# Substitutions in a minibinder against Bacillales thioredoxin

A tryptophan, set in a loop beside a cysteine, is the landmark of this site on thioredoxin from Bacillales. Around it lie charged loops and helices bearing both polar and hydrophobic side chains.

Target sequence: MTNLNEWFEKGLTTKAYQEQMESHKENMEKVYDQFSVPAEDEAFFDQLKAQNLRAIVLTEDWCGDAMMNNPVLLKIAERSGMEVRFILRDSNLELMDQYLTNGKSRAIPIFIFIDQDGNEVAKWGPRAEKVQAFVDEARANLPAKEDPAFKDGQQLMIKQLTAAYTEREDFWHEIYLELKNKLTMVKSVN

Starting binder, 64 residues: MSEKKFKRLMRDEDMMEIFIEFFKDEVKELEKENGKDLNVSDLYKIAKENPELAMSALQLWNLQ

Co-folded model of the target and the binder:
């Protein structure tokens, strides 16, 4: 069983991940540029910095949720001094299969927070609850599977989700709040 | 999407099944032209000709 420190060491830096992106690069940059962490959360960032955590991100550039969630994490990491490494899902299914959503789905992105010994102290993903509700509503509005309009409806839904992910600042804020809550519950390690 | 990345993606059999189902009409047409022994490079032709739809198929998988 590979220790999470070994997975972290195999991961791409942020620069290397961005350089290999073929999809969503400009959208990810837009979210990164437009999202700012709340100024009032300085105590949270100071506490997080003192914990010396690192993050492993299971991700791929084709994923809209990764495009939106990853830059929010990067803003937290920037303010807390947390180092982040990116693991491409499609070539690392051994790790992905340890982080299945609902015990079944290889959904991404997944954020894995580790201490200096390589122990997982928290995980988060693939979606904030508010974003999941938006997705569920969009899926409920699709035509029936047997309807000739089903495929066009699915594509329209994906276009609408992508637009919302790059425009809805309240989604970015919910992702931030969920990450903050998750990371506030991490106890100090020896 | 490059062919190298597409081939890595298609090593996930569940992802390949979602792709084939989403593009079932295109796959049927390609089978008529090439016979029924399609390989991943043949499927990549569909993705290359339909880049936005291919992206939609992958994102649909992540929503499942």
């Amino acid at each position: 069983m590979t220790n999470l420190n070994e997975w972290f060491e195999k991961g791409l830096t942020t620069k290397a991940y961005q350089e290999q992106m073929e999809s969503h690069k400009e959208n990810m940059e837009k979210v990164y540029d437009q999202f700012s962490v709340p100024a009032e959360d300085e105590a949270f960032f100071d506490q997080l910095k003192a914990q010396n955590l690192r993050a492993i991100v299971l991700t791929e550039d084709w994923c809209g949720d990764a495009m939106m969630n990853n830059p929010v994490l990067l803003k937290i990491a920037e303010r807390s001094g947390m180092e982040v490494r990116f693991i491409l899902r499609d070539s690392n299914l051994e790790l992905m299969d340890q982080y299945l959503t609902n015990g079944k789905s290889r959904a991404i992105p997944i954020f894995i927070f580790i201490d200096q010994d390589g122990n997982e102290v928290a995980k988060w993903g693939p979606r904030a609850e508010k974003v999941q509700a938006f997705v569920d509503e969009a899926r409920a509005n699709l035509p029936a599977k047997e309807d000739p309009a089903f495929k066009d409806g699915q594509q329209l839904m994906i276009k609408q989700l992508t637009a919302a992910y790059t425009e809805r600042e309240d989604f970015w804020h919910e992702i931030y709040l969920e990450l903050k809550n998750k990371l506030t519950m991490v106890k100090s390690v020896n | 999407m490059s062919e190298k990345k597409f081939k890595r993606l298609m090593r996930d059999e569940d992802m390949m099944e979602i792709f084939i189902e989403f593009f079932k009409d295109e796959v049927k047409e390609l089978e008529k032209e090439n016979g029924k022994d399609l390989n991943v490079s043949d499927l990549y032709k569909i993705a290359k000709e339909n880049p936005e739809l291919a992206m939609s198929a992958l994102q649909l998988w992540n929503l499942q």

All structures and effects on binding described here are computed from a model of the interface, and none is measured. Substitutions are always in the binder, and each variant is built on and compared with the best design so far.

## Ser2Lys

Q: What does Ser2Lys do in the binder's N-terminal loop?

A: Predicted binding is about the same. Serine's backbone hydrogen bond to target Glu22 disappears, and lysine only grazes that residue.

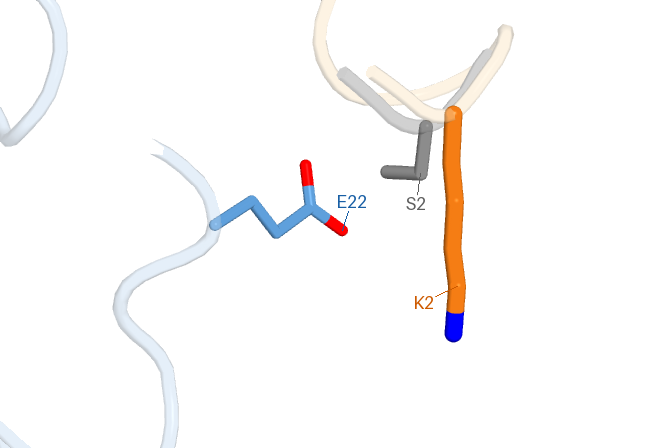
Ser2Lys beside target Glu22, with the old side chain gray, the new one orange and target residues blue. Throughout, dashed lines are the polar contacts of just the one model drawn; some don't hold up in repeat predictions, and the text doesn't count them.

## Arg8His

Q: How does Arg8His fare in helix 1?

A: The calculation is indifferent. Histidine keeps arginine's contact with target Asp90 and adds Ser91, while binder Gln59 loses its hydrogen bond to the backbone of target Gly64.

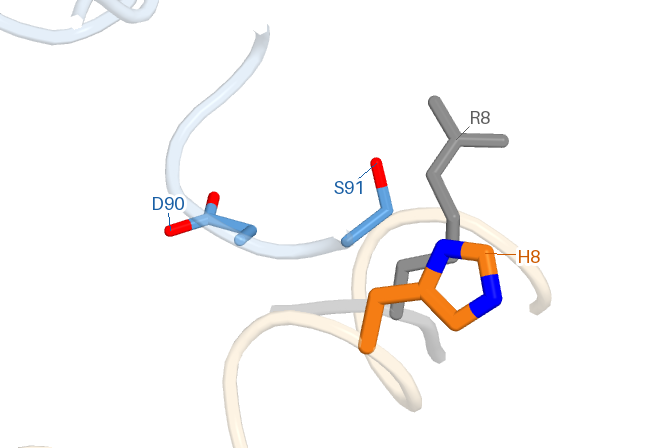
Arg8His with target Asp90 and Ser91.

## Leu58Arg + Gln64Ile

Q: What follows from Leu58Arg + Gln64Ile, in helix 4 and at the C-terminus?

A: The pair is predicted to weaken binding. Leu58 originally rests against target Trp62, and Gln64 brushes target Arg139. The variant cannot be placed reliably, so its contacts are unknown. A charge may suit the ring less than leucine does, but neither substitution is isolated.

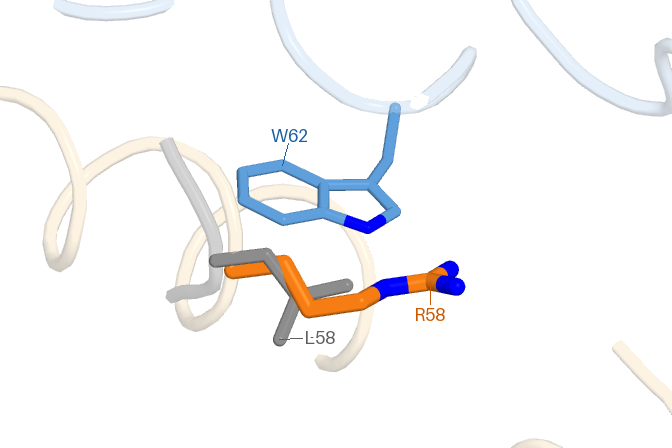
Leu58Arg beside target Trp62.

## Ser2Arg

Q: Does the longer, charged side chain of Ser2Arg matter?

A: Predicted binding hardly moves. Arginine trades the backbone hydrogen bond for a salt bridge with target Glu22, which may be worth little on a flexible terminus.

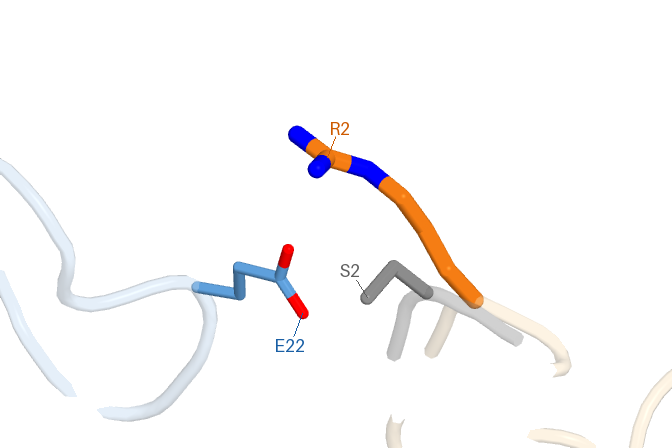
Ser2Arg with target Glu22.

## Ser2Asn

Q: What about a neutral amide, Ser2Asn?

A: The calculation again shows no preference. Asparagine gives up the backbone hydrogen bond and scarcely reaches target Glu22, suggesting that this contact is dispensable.

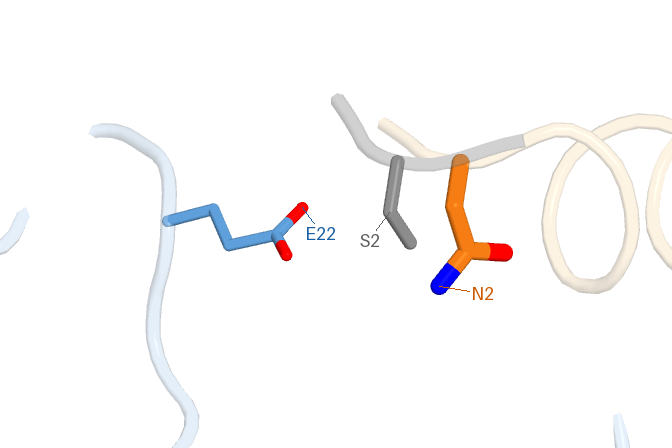
Ser2Asn near target Glu22.

## Leu9Lys

Q: How does helix 1 respond to Leu9Lys?

A: Binding is predicted to weaken greatly. Leucine lies against target Trp62 and Asp90, whereas the lysine variant has no dependable modelled placement. Partly burying a charge near target Trp62 and Arg89 may be costly.

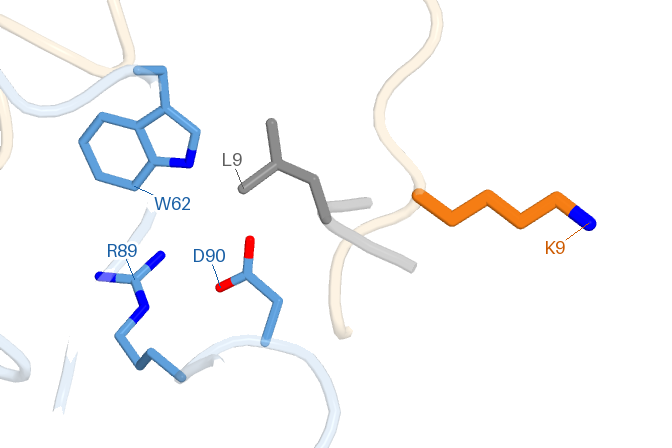
Leu9Lys with target Trp62, Arg89 and Asp90.

## Asp12Trp + Met55Val

Q: What comes of Asp12Trp + Met55Val, in the loop after helix 1 and in helix 4?

A: The calculation disfavors the pair. Tryptophan exchanges salt bridges with target Arg89 and Arg106 for packing against Asp90 and Leu93. Valine retains methionine's contacts with target Ser23 and Trp62. Lost charge pairing is a plausible cause, though either substitution could contribute.

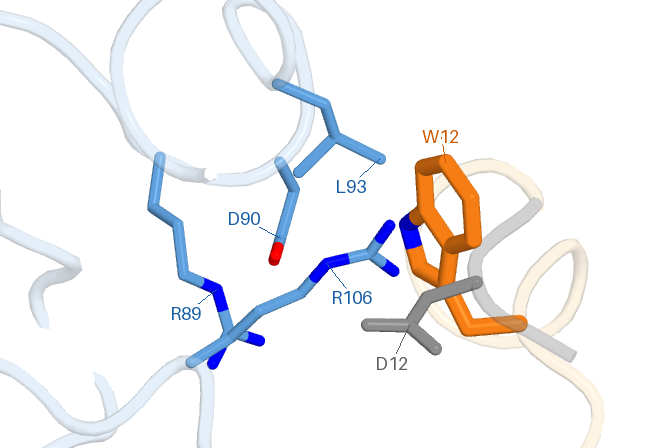
Asp12Trp among target Arg89, Asp90, Leu93 and Arg106.

## Phe22Val

Q: What happens when Phe22Val removes a ring from helix 2?

A: Predicted binding stays level, and the starting design remains the best so far. Packing against target Lys151 goes, but the backbone hydrogen bond to it survives. Binder Leu53 now meets Lys151, which may compensate.

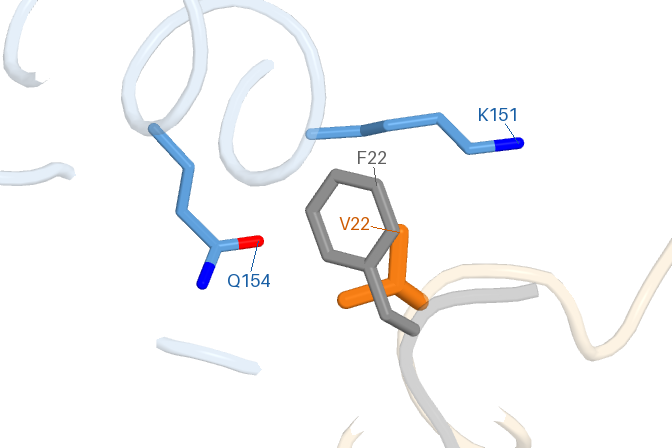
Phe22Val with target Lys151 and Gln154.

## Met55Leu + Ser56Ile

Q: How does Met55Leu + Ser56Ile fare in helix 4?

A: The pair is predicted to strengthen binding greatly and is carried forward. Leucine keeps the contacts with target Ser23 and Trp62, while isoleucine adds target Gln155 to serine's contact with Ile158. A larger nonpolar side chain plausibly fits that helix better, although the credit cannot be divided.

Elsewhere, binder Lys5 gains a salt bridge with target Glu22, and binder Arg11 a hydrogen bond to the backbone of target Asp90. Binder Gln59 shifts its hydrogen bond from target Gly64 to His24.

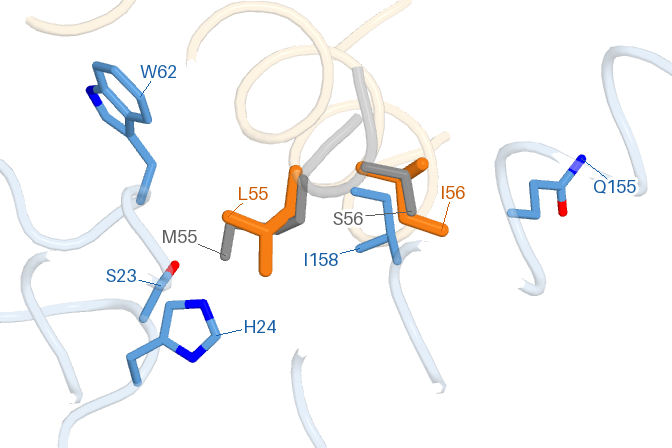
Met55Leu + Ser56Ile with target Ser23, His24, Trp62, Gln155 and Ile158.

## Asp12Gln

Q: What does Asp12Gln, polar but uncharged, do in the loop?

A: It is predicted to weaken binding. Glutamine hydrogen bonds to target Asp90 and touches Leu93, but the salt bridges with Arg89 and Arg106 vanish. Tryptophan also loses them, so these target arginines seem to prefer an acidic partner.

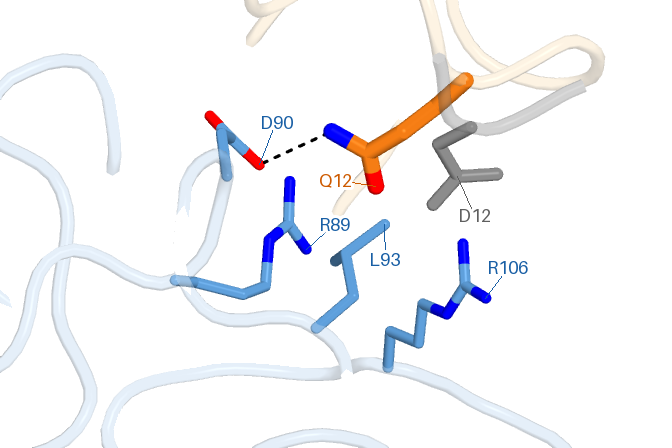
Asp12Gln among target Arg89, Asp90, Leu93 and Arg106.

## Leu63Glu

Q: How does Leu63Glu fare at the end of helix 4?

A: It is disfavored by the calculation. Leucine sits against target Val135 and Leu161. Glutamate loses Val135 and forms salt bridges with target Arg127 and Arg139, but also approaches the negative Asp65. Repulsion and lost hydrophobic packing probably outweigh the new pairings.

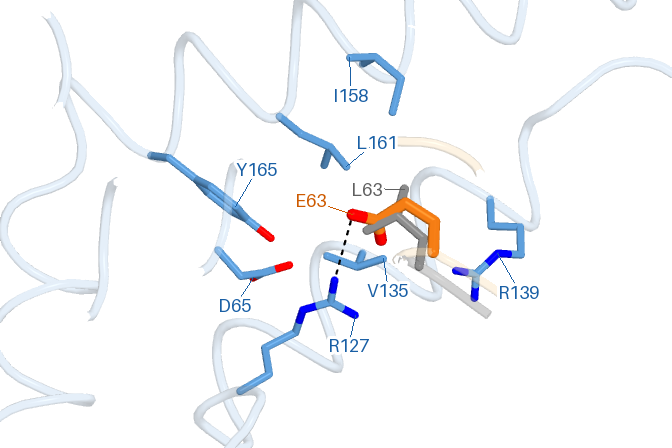
Leu63Glu with target residues including Asp65, Arg127, Val135, Arg139 and Leu161.

## Arg11Tyr + Asn62Phe

Q: What if Arg11Tyr + Asn62Phe puts aromatic rings into helices 1 and 4?

A: Predicted binding weakens sharply. Tyrosine loses arginine's hydrogen bond to the backbone of target Asp90. Binder Asn62 nestles among target Trp62, Cys63, Ala107 and Ile108, hydrogen bonding to the Ile108 backbone. Phenylalanine keeps only Cys63 and a backbone hydrogen bond to target Arg127. This niche appears to suit a small amide, though the two effects are not separated.

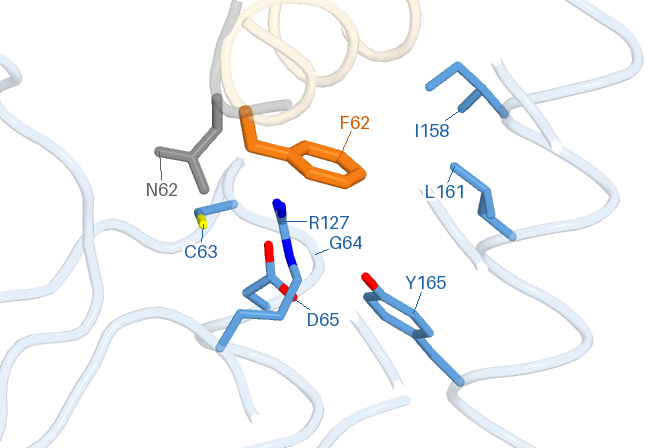
Asn62Phe with target residues including Cys63, Gly64, Asp65 and Arg127.

## Leu55Val + Leu58Ile

Q: What does Leu55Val + Leu58Ile do in helix 4?

A: The calculation disfavors it. Valine nearly loses touch with target Ser23 and Trp62, while isoleucine still meets Trp62. Shorter reach may matter, as may the lower helix propensity of both beta-branched residues.

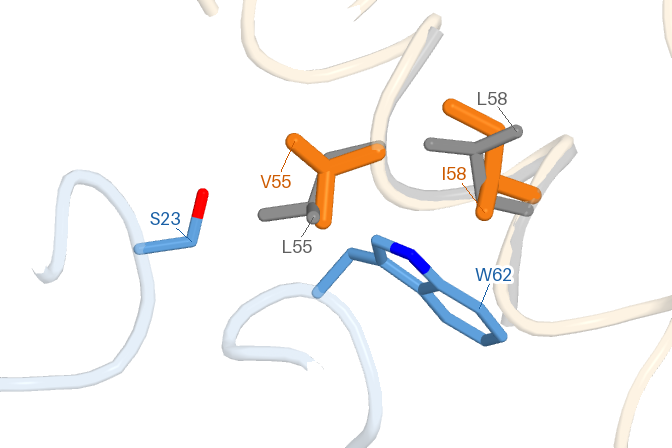
Leu55Val + Leu58Ile beside target Ser23 and Trp62.

## Trp61Ala

Q: What happens when Trp61Ala trims a helix 4 side chain to a methyl group?

A: Binding is predicted to strengthen, and the substitution is kept. Tryptophan contacts target Trp62, Arg89, Arg106 and Ala107, whereas alanine has no persistent partner. The contacts do not explain the gain, though the bulky ring may crowd these loops.

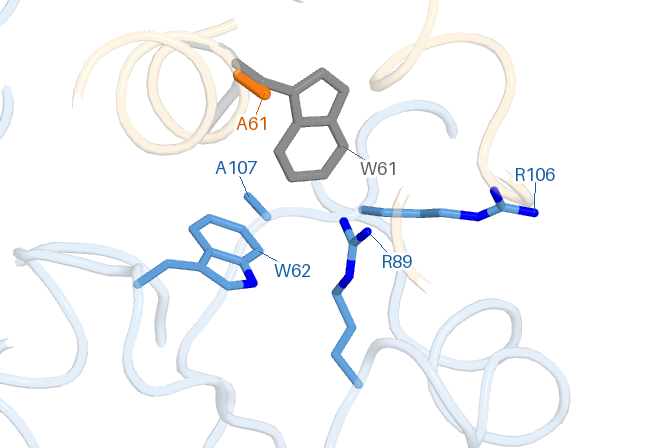
Trp61Ala with target Trp62, Arg89, Arg106 and Ala107.

## Met15Ala + Glu26Gly

Q: What happens when Met15Ala + Glu26Gly trims helix 2?

A: The calculation strongly disfavors the pair. Methionine's packing against target Trp62 and glutamate's salt bridge with target Lys151 both disappear, as does the bridge from binder Asp12 to target Arg106. Any of these losses could matter, and glycine may also loosen the helix.

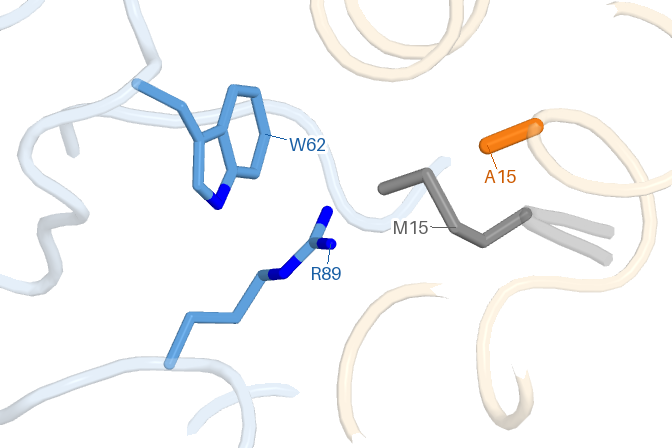
Met15Ala near target Trp62 and Arg89.

## Phe22Glu

Q: How does Phe22Glu fare in helix 2?

A: It is predicted to weaken binding greatly. The ring by now lies against target Lys151, Gln154 and Gln155, and glutamate keeps only the backbone hydrogen bond to Lys151. Binder Glu26 also loses its salt bridge to that lysine. Since valine is tolerated, albeit in an earlier design, the charge may matter more than the missing ring.

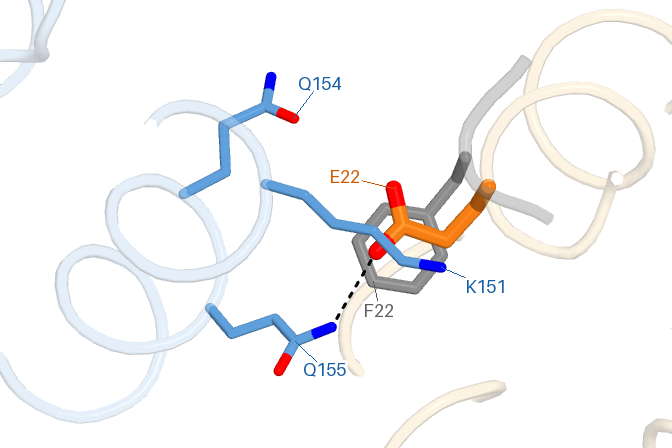
Phe22Glu with target Lys151, Gln154 and Gln155.

## Leu9Ala

Q: What does Leu9Ala do in helix 1?

A: It is favored by the calculation and carried forward. Alanine gives up leucine's packing against target Trp62 and Asp90, only skimming Arg89 and Asp90. Binder Met1 now reaches Trp62, and binder Ser2 hydrogen bonds to target Glu22 as the salt bridge from binder Lys5 to Glu22 goes. A small neutral residue may let the N-terminus settle without the cost of lysine's charge.

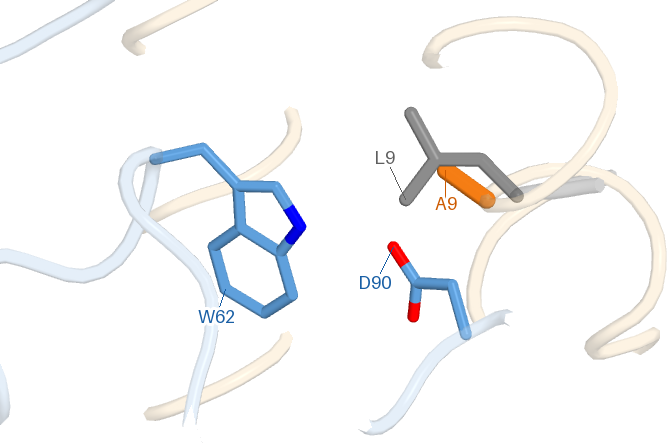
Leu9Ala beside target Trp62 and Asp90.

## Leu53Asp + Leu60Val

Q: What comes of Leu53Asp + Leu60Val in helix 4?

A: Predicted binding is essentially unchanged, and the pair is not kept. Aspartate replaces packing against target Gln155 with a hydrogen bond, while valine preserves the contacts with target Gln154 and Ile158. Keeping the same partners may explain the tolerance.

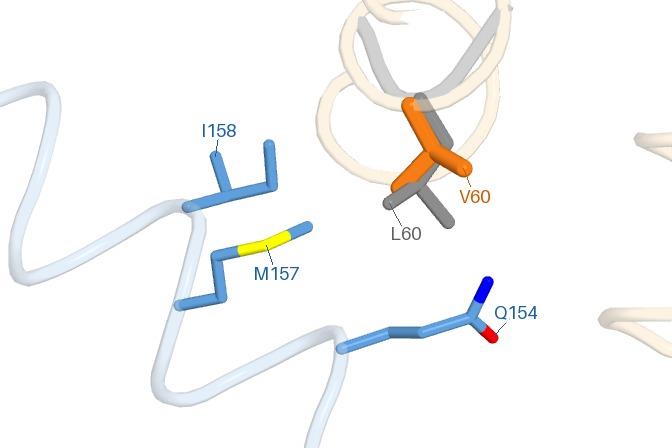
Leu60Val with target Gln154, Met157 and Ile158.

## What this target wants from a binder

The best design overall carries Leu9Ala + Met55Leu + Ser56Ile + Trp61Ala. The calculation favors it far above the start and models its interface with confidence.

Final sequence: MSEKKFKRAMRDEDMMEIFIEFFKDEVKELEKENGKDLNVSDLYKIAKENPELALIALQLANLQ

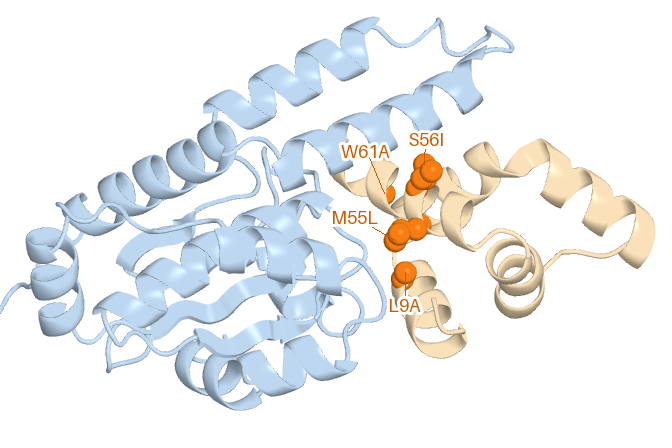
The whole final complex, with the target pale blue, the binder pale orange and side chains that differ from the start as orange spheres.

The predictions favor medium-sized hydrophobic side chains around target Trp62, supplied by binder Met15, Leu55 and Leu58. Along the target helices they favor nonpolar residues at binder positions 22, 56 and 63, facing target Lys151, Ile158 and Val135 respectively. The preferred polar anchors are binder Asp12, paired with target Arg89 and Arg106, and binder Asn62, bonded to the backbone of target Ile108. The evidence for binder positions 15, 55, 56, 58 and 62 comes only from paired substitutions.

Alanine is favored over the original bulky residues at binder positions 9 and 61, while position 2 accepts varied polar side chains. The predictions argue against lysine at 9, glutamate at 22 or 63, and removing the charge at 12. Less certainly, they also argue against valine at 55, arginine at 58, phenylalanine at 62, and stripping the side chains from 15 and 26.